Target, a plasmid stabilization protein from unclassified Alphaproteobacteria: MTVRVFASRLAKAETDEVEAFLEEHSPSAARRFVEAMARAYQLLSEHPDIGTMGDRPGTRRLVVGNYIVSYRRRGDNVEIFAVRDARRRDARF

Starting binder, a nanobody: QVQLQESGGGLVQAGDSLRLSCAASGRTFSLFAMGWFRQAPGKEREFVAASGGGTYYADSVKGRFTISRNNAKNTVYLQMNSLKPEDTAVYYCVAVRYPTRDTITEPDGYDYWGQGTQVTVSS

The site is mostly helical. Target V34, M37, A38 and Y41 form a largely nonpolar patch beside the acidic D16, E19 and E23, while T2 and R4 extend the site toward the N-terminus. The binder reaches this surface mainly through CDR1 and CDR3. Numbering is sequential along each chain and follows no antibody scheme. All complexes here are computed models, so every outcome is a prediction rather than a measurement.

## P99→R, T100→I and D111→I

The predicted effect of P99→R, T100→I and D111→I on binding is strongly negative. In the starting CDR3, P99 grazes target Y41 and Q42, T100 rests against target V5, Y41 and S45, and D111 pairs with target K12. The mutant cannot be placed reliably. A looser backbone, crowding or the missing charge could each be responsible. The starting design remains the current lead.

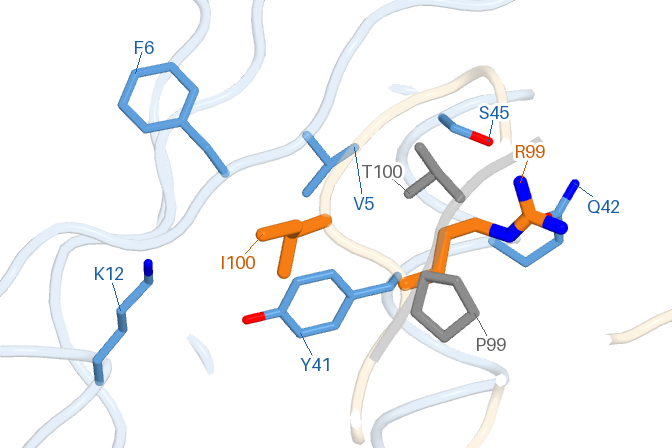
T100→I and P99→R are overlaid on the earlier pose near target V5, Y41, Q42 and S45, with old side chains gray, new ones orange and target residues blue. Each close-up shows one of several predicted models, with close polar atoms joined by dashes; a bond that most other predictions lack is treated as absent in the text.

## R27→L, S30→N and D102→N

Following R27→L, S30→N and D102→N, predicted affinity falls below that of the current lead. In CDR1, R27 normally forms salt bridges with target D16 and E19, and S30 touches target V34. In CDR3, D102 hydrogen-bonds to target T2. No dependable pose emerges for the mutant, and the loss cannot be assigned to one mutation.

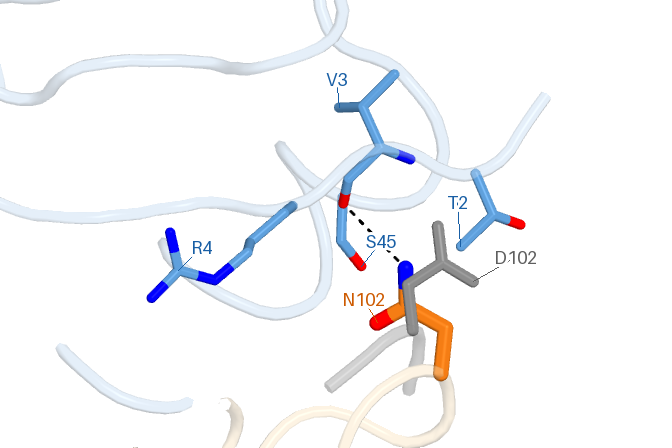
D102→N is shown with target T2, V3, R4 and S45.

## D108→T

D108→T, in CDR3, yields a binder predicted to match the current lead. The salt bridge to target R4 becomes a hydrogen bond, and binder E106 takes up the charge pairing with that arginine. The neighboring carboxylate probably compensates for the one removed. The mutation is not kept.

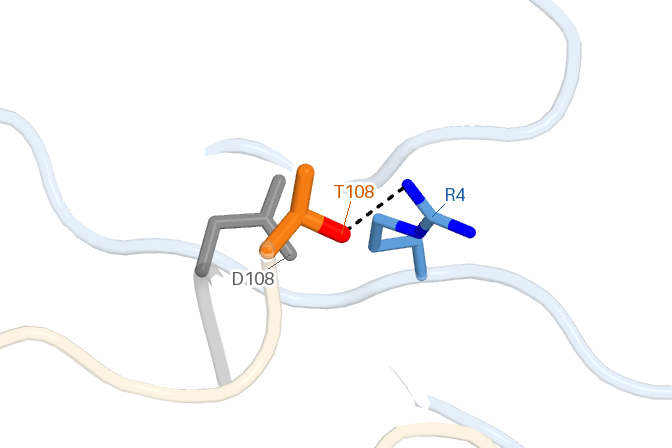
D108→T is shown beside target R4.

## R27→H

Here R27→H is examined, and modeled binding is essentially unaffected. Histidine, shorter and mostly uncharged, gives up the salt bridges to target D16 and E19 and lies against target A20. The pose shifts, parting binder R101 from target E46 and breaking the hydrogen bond from binder D102 to target T2. These polar links appear dispensable in this setting. The current lead stands.

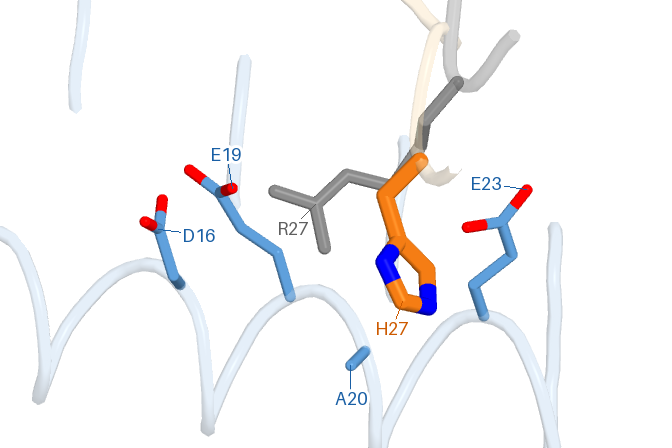
R27→H appears among target D16, E19, A20 and E23.

## Y98→F, R101→Y and P107→A

The computed effect of Y98→F, R101→Y and P107→A, all in CDR3, is neutral. Y98 lies across target T15, E19, V34, M37, A38 and Y41 and hydrogen-bonds to E19. In a shifted pose, phenylalanine retains target T15, M37 and Y41. Binder position 101 trades target Q42 and E46 for F6 and N77, while position 107 makes no lasting contact either way.

Binder R27 also loses its salt bridges, and binder F29 leaves target A30. The new packing may offset these losses, but the mutant is not adopted.

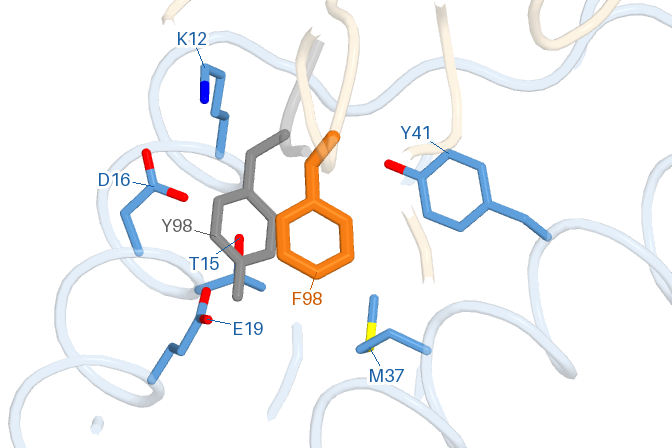
Y98→F is shown near target T15, E19, M37 and Y41, with the old binder overlaid on the new pose.

## S30→K, D102→I and D111→Q

Predicted affinity decreases after S30→K, D102→I and D111→Q, and the current lead is retained. The mutant puts a long cation where serine meets target V34, removes the side chain that hydrogen-bonds to target T2, and neutralizes the partner of target K12. Its placement is uncertain, so the contacts cannot show which change matters most.

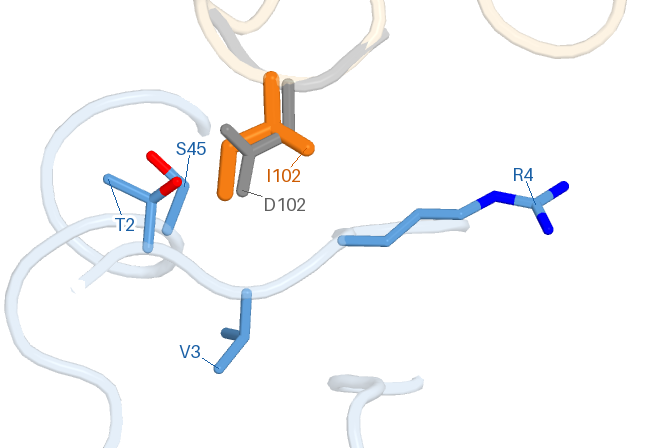
D102→I is overlaid on the earlier pose beside target T2, V3, R4 and S45.

## F32→K

F32→K, applied to CDR1, yields a binder predicted to be tighter. Phenylalanine has no consistent contact with the target. Lysine runs along target V34 and A38 and forms a salt bridge with E35, although binder R27 loses its bridge to target E19. The gain plausibly reflects lysine's dual character: its methylenes suit the nonpolar patch, and its charged tip suits the acidic rim. This mutant becomes the current lead.

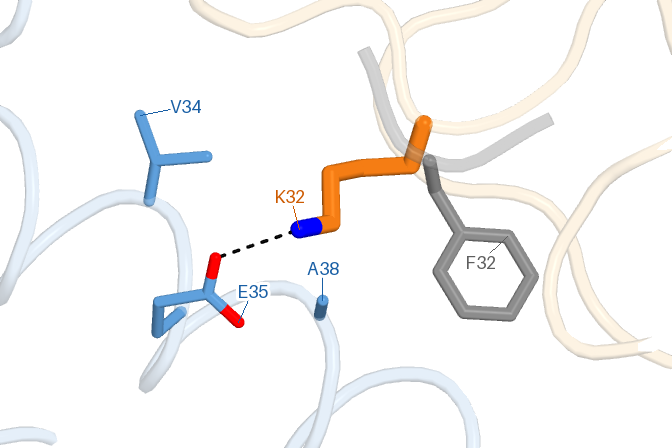
F32→K is shown with target V34, E35 and A38.

## F29→H, S30→Q and R97→N

Here F29→H, S30→Q and R97→N are examined together, and predicted binding is greatly diminished. In the current lead, F29 covers target E23, A30 and V34, S30 hydrogen-bonds to target E19 and touches V34, and R97 in CDR3 pairs with target D16 and E19. The mutant has no reliable pose and is dropped. Packing and charge change together, so their contributions cannot be separated.

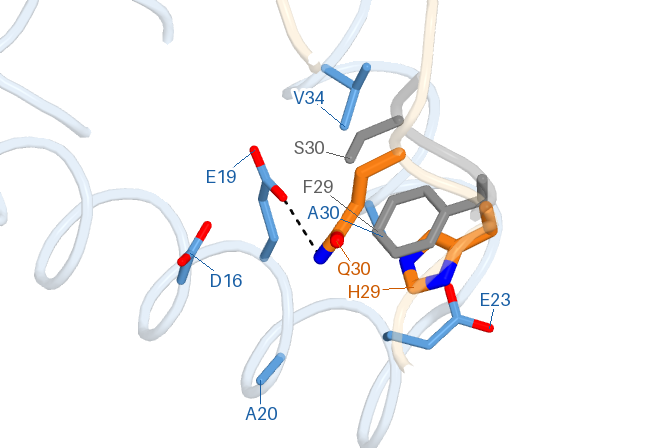
F29→H and S30→Q appear with target E19, E23, A30 and V34.

## T100→S

The modeled effect of T100→S is strongly negative, and the mutation is discarded. Threonine sits against target V5, Y41 and S45, whereas the serine mutant finds no convincing placement. Serine keeps the hydroxyl and lacks only a methyl group, which suggests that this methyl fills space at the interface or that β-branching steadies CDR3.

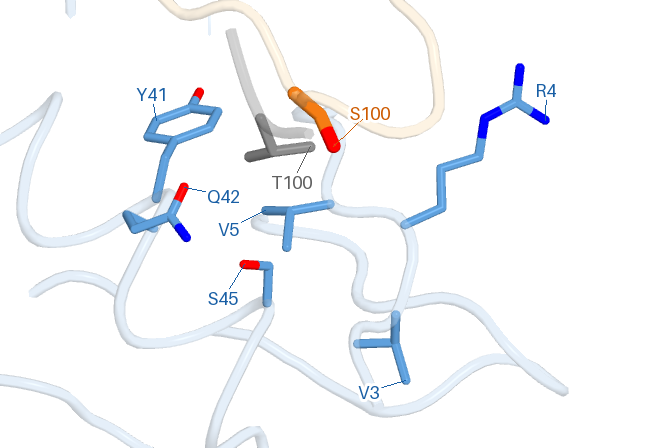
T100→S is shown among target V5, Y41, Q42 and S45.

## Y98→M

With the current lead as reference, computed affinity decreases following Y98→M. The binder adopts a different pose, in which methionine keeps target T15, M37 and Y41 and reaches A7 and K12. It loses target V34, A38 and the hydrogen bond to E19. A flexible nonpolar chain seems an incomplete substitute for a flat ring, and tyrosine stays.

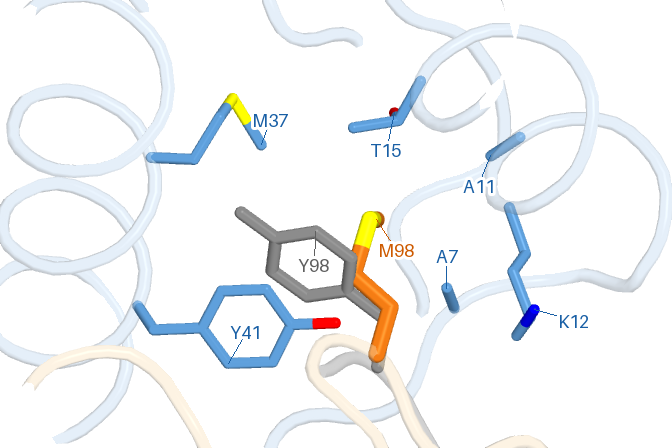
Y98→M is shown with target A7, K12, T15, M37 and Y41, with the old binder overlaid on the new pose.

## F29→S

F29→S yields a binder expected to be looser and is not kept. Serine makes no lasting contact where the CDR1 ring covers target E23, A30 and V34. Elsewhere, binder R101 gains a backbone hydrogen bond to target Q42, and binder D102 loses its bond to the backbone of target V3. The lost ring packing is the likeliest cause.

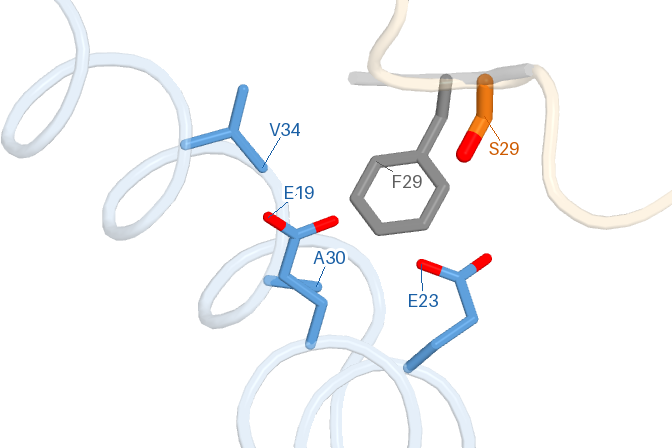
F29→S appears beside target E19, E23, A30 and V34.

## Y98→A

Here Y98→A is examined, and computed binding is sharply diminished. A methyl group cannot span target T15, V34, M37, A38 and Y41 or hydrogen-bond to E19 as tyrosine does. No trustworthy pose results, presumably because the center of the interface is left unfilled. The current lead is unchanged.

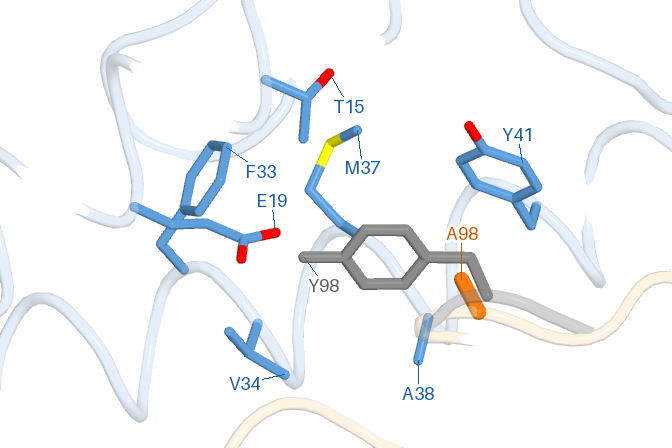
Y98→A is overlaid on the earlier pose among target T15, E19, V34, M37 and Y41.

## Y98→R

The predicted effect of Y98→R is strongly negative, so tyrosine is retained. Arginine is large and could in principle pair with target E19, yet the mutant cannot be positioned with confidence. Size alone appears insufficient, and burying a charge against target V34, M37 and Y41 is probably costly.

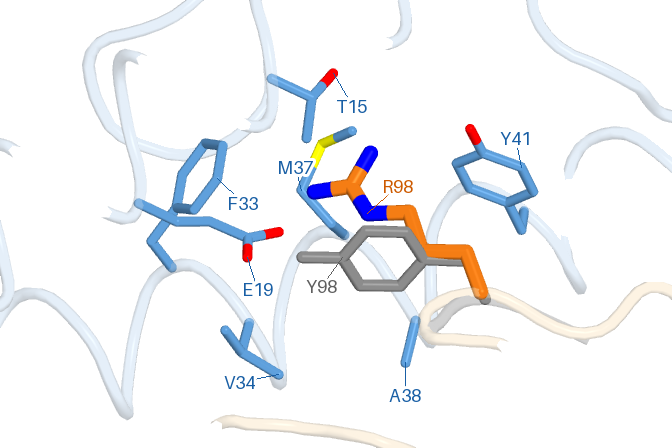
Y98→R is overlaid on the earlier pose among target E19, V34, M37, A38 and Y41.

## R97→K

Following R97→K, predicted affinity increases. Lysine preserves the salt bridges to target D16 and E19 and also settles against E19. Binder D102 meanwhile loses its packing with target T2 and its hydrogen bond to the V3 backbone. Since the charge is unchanged, the slimmer side chain may simply fit this acidic edge better. The mutant, which also carries K32, becomes the current lead.

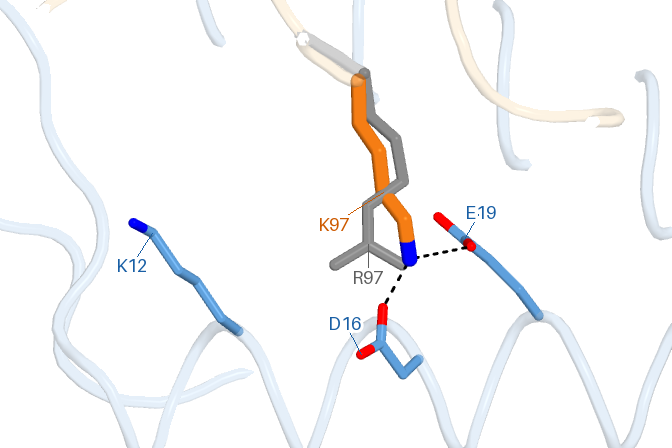
R97→K is shown with target K12, D16 and E19.

## K97→N, R101→K and D102→N

Together, K97→N, R101→K and D102→N yield a binder modeled as tighter than the current lead. N97 only brushes target E19, but binder R27 now lies against target D16 and forms salt bridges with D16 and E19. K101 exchanges the salt bridge to target E46 for packing and a backbone hydrogen bond with Q42. N102 keeps the hydrogen bond to target T2 and recovers both the T2 packing and the bond to the V3 backbone.

No single mutation can be credited. N97 and N102 each appear in an earlier, poorer mutant, so those losses may stem from the accompanying mutations or the context. All three are carried forward.

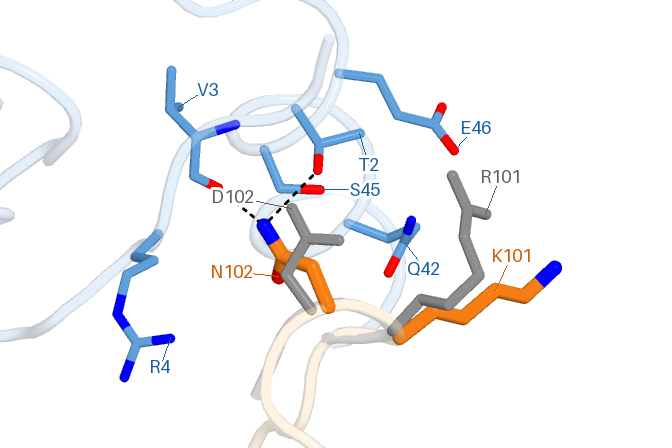
D102→N and R101→K appear with target T2, V3, Q42 and E46.

## S30→L

Here S30→L is examined, and modeled binding is greatly diminished. Leucine touches target E19 and V34 but cannot reproduce serine's hydrogen bond to E19. Its CDR1 neighbors are disturbed too: R27 loses its packing and salt bridge with target D16, and F29 loses a contact with target E19. The added bulk probably displaces the loop. The current lead stands.

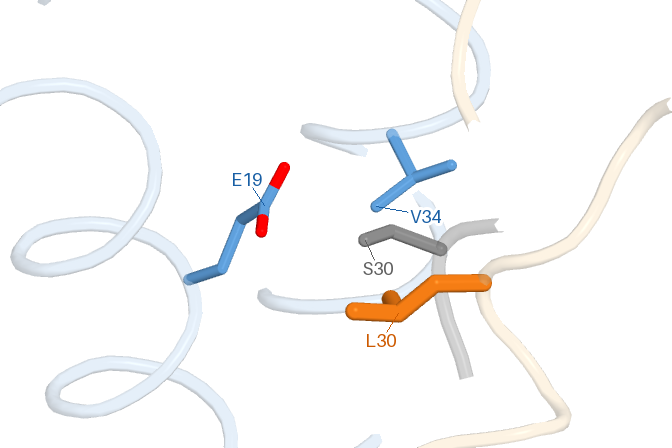
S30→L is shown beside target E19 and V34.

## Y98→D

The computed effect of Y98→D is strongly negative, and it is not adopted. The ring that covers target V34, M37, A38 and Y41 gives way to a short carboxylate, and no credible pose remains. Aspartate probably both underfills the nonpolar patch and repels target E19, tyrosine's hydrogen-bond partner.

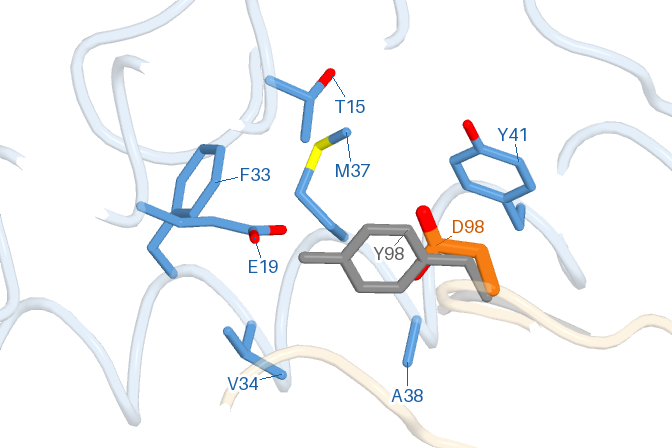
Y98→D is overlaid on the earlier pose among target E19, V34, M37, A38 and Y41.

## S30→N

Predicted affinity decreases following S30→N, and serine stays. Asparagine retains the hydrogen bond to target E19 and the contact with V34, and even adds packing against E19. The contacts do not explain the loss, although a preference for a small residue would fit the other mutants at this position.

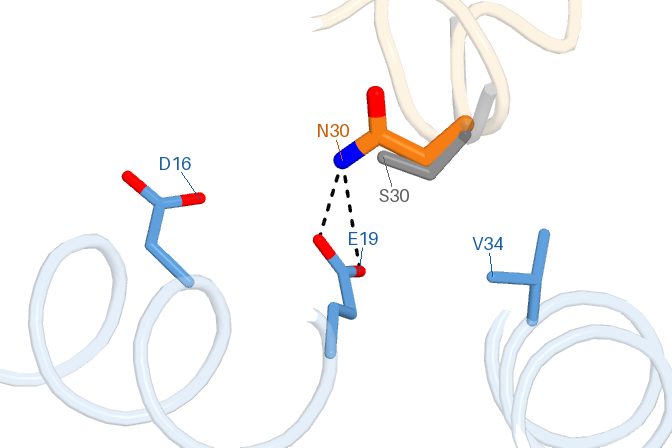
S30→N is shown with target D16, E19 and V34.

## The resulting design

The best design overall carries F32→K, R97→N, R101→K and D102→N. Its interface is modeled with confidence, and its predicted binding is far better than that of the starting nanobody.

Final binder: QVQLQESGGGLVQAGDSLRLSCAASGRTFSLKAMGWFRQAPGKEREFVAASGGGTYYADSVKGRFTISRNNAKNTVYLQMNSLKPEDTAVYYCVAVNYPTKNTITEPDGYDYWGQGTQVTVSS

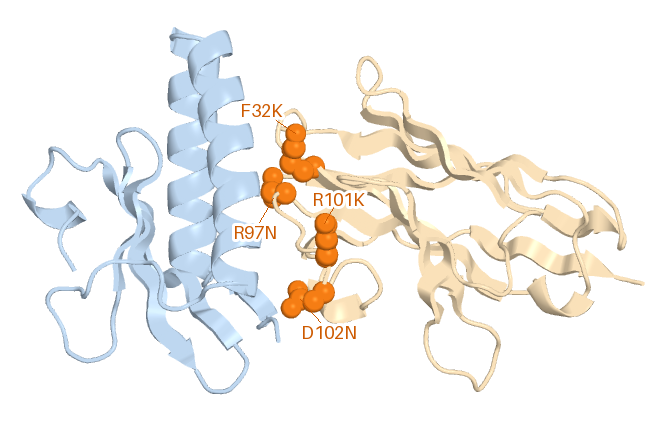
The whole final complex is shown with the target pale blue, the binder pale orange and the side chains that differ from the start as orange spheres.

## What the target asks of a binder

The predictions favor an aromatic ring at binder position 98, over target V34, M37, A38 and Y41. Tyrosine also reaches target E19, and phenylalanine is tolerated in one combination, whereas methionine and especially alanine or a charged residue are best avoided. Nearby, the models prefer binder T100 to serine against target Y41 and S45, and binder F29 to serine over target E23, A30 and V34. Binder position 30 does best as a small hydrogen-bonding serine, since every mutant that enlarges it fares worse.

Around this core, the predictions favor lysine at binder position 32, facing target E35. The best designs also present a cation to target D16 and E19, from binder position 27 or 97. Binder N97, K101 and N102 are favored as a set, with the latter two engaging target Q42, T2 and V3. Binder D111, opposite target K12, is prudent to keep, although it is never changed alone. Several polar contacts at the rim can be traded at little predicted cost, but shrinking the side chains that pack the center, or placing a charge at position 98, is consistently disfavored.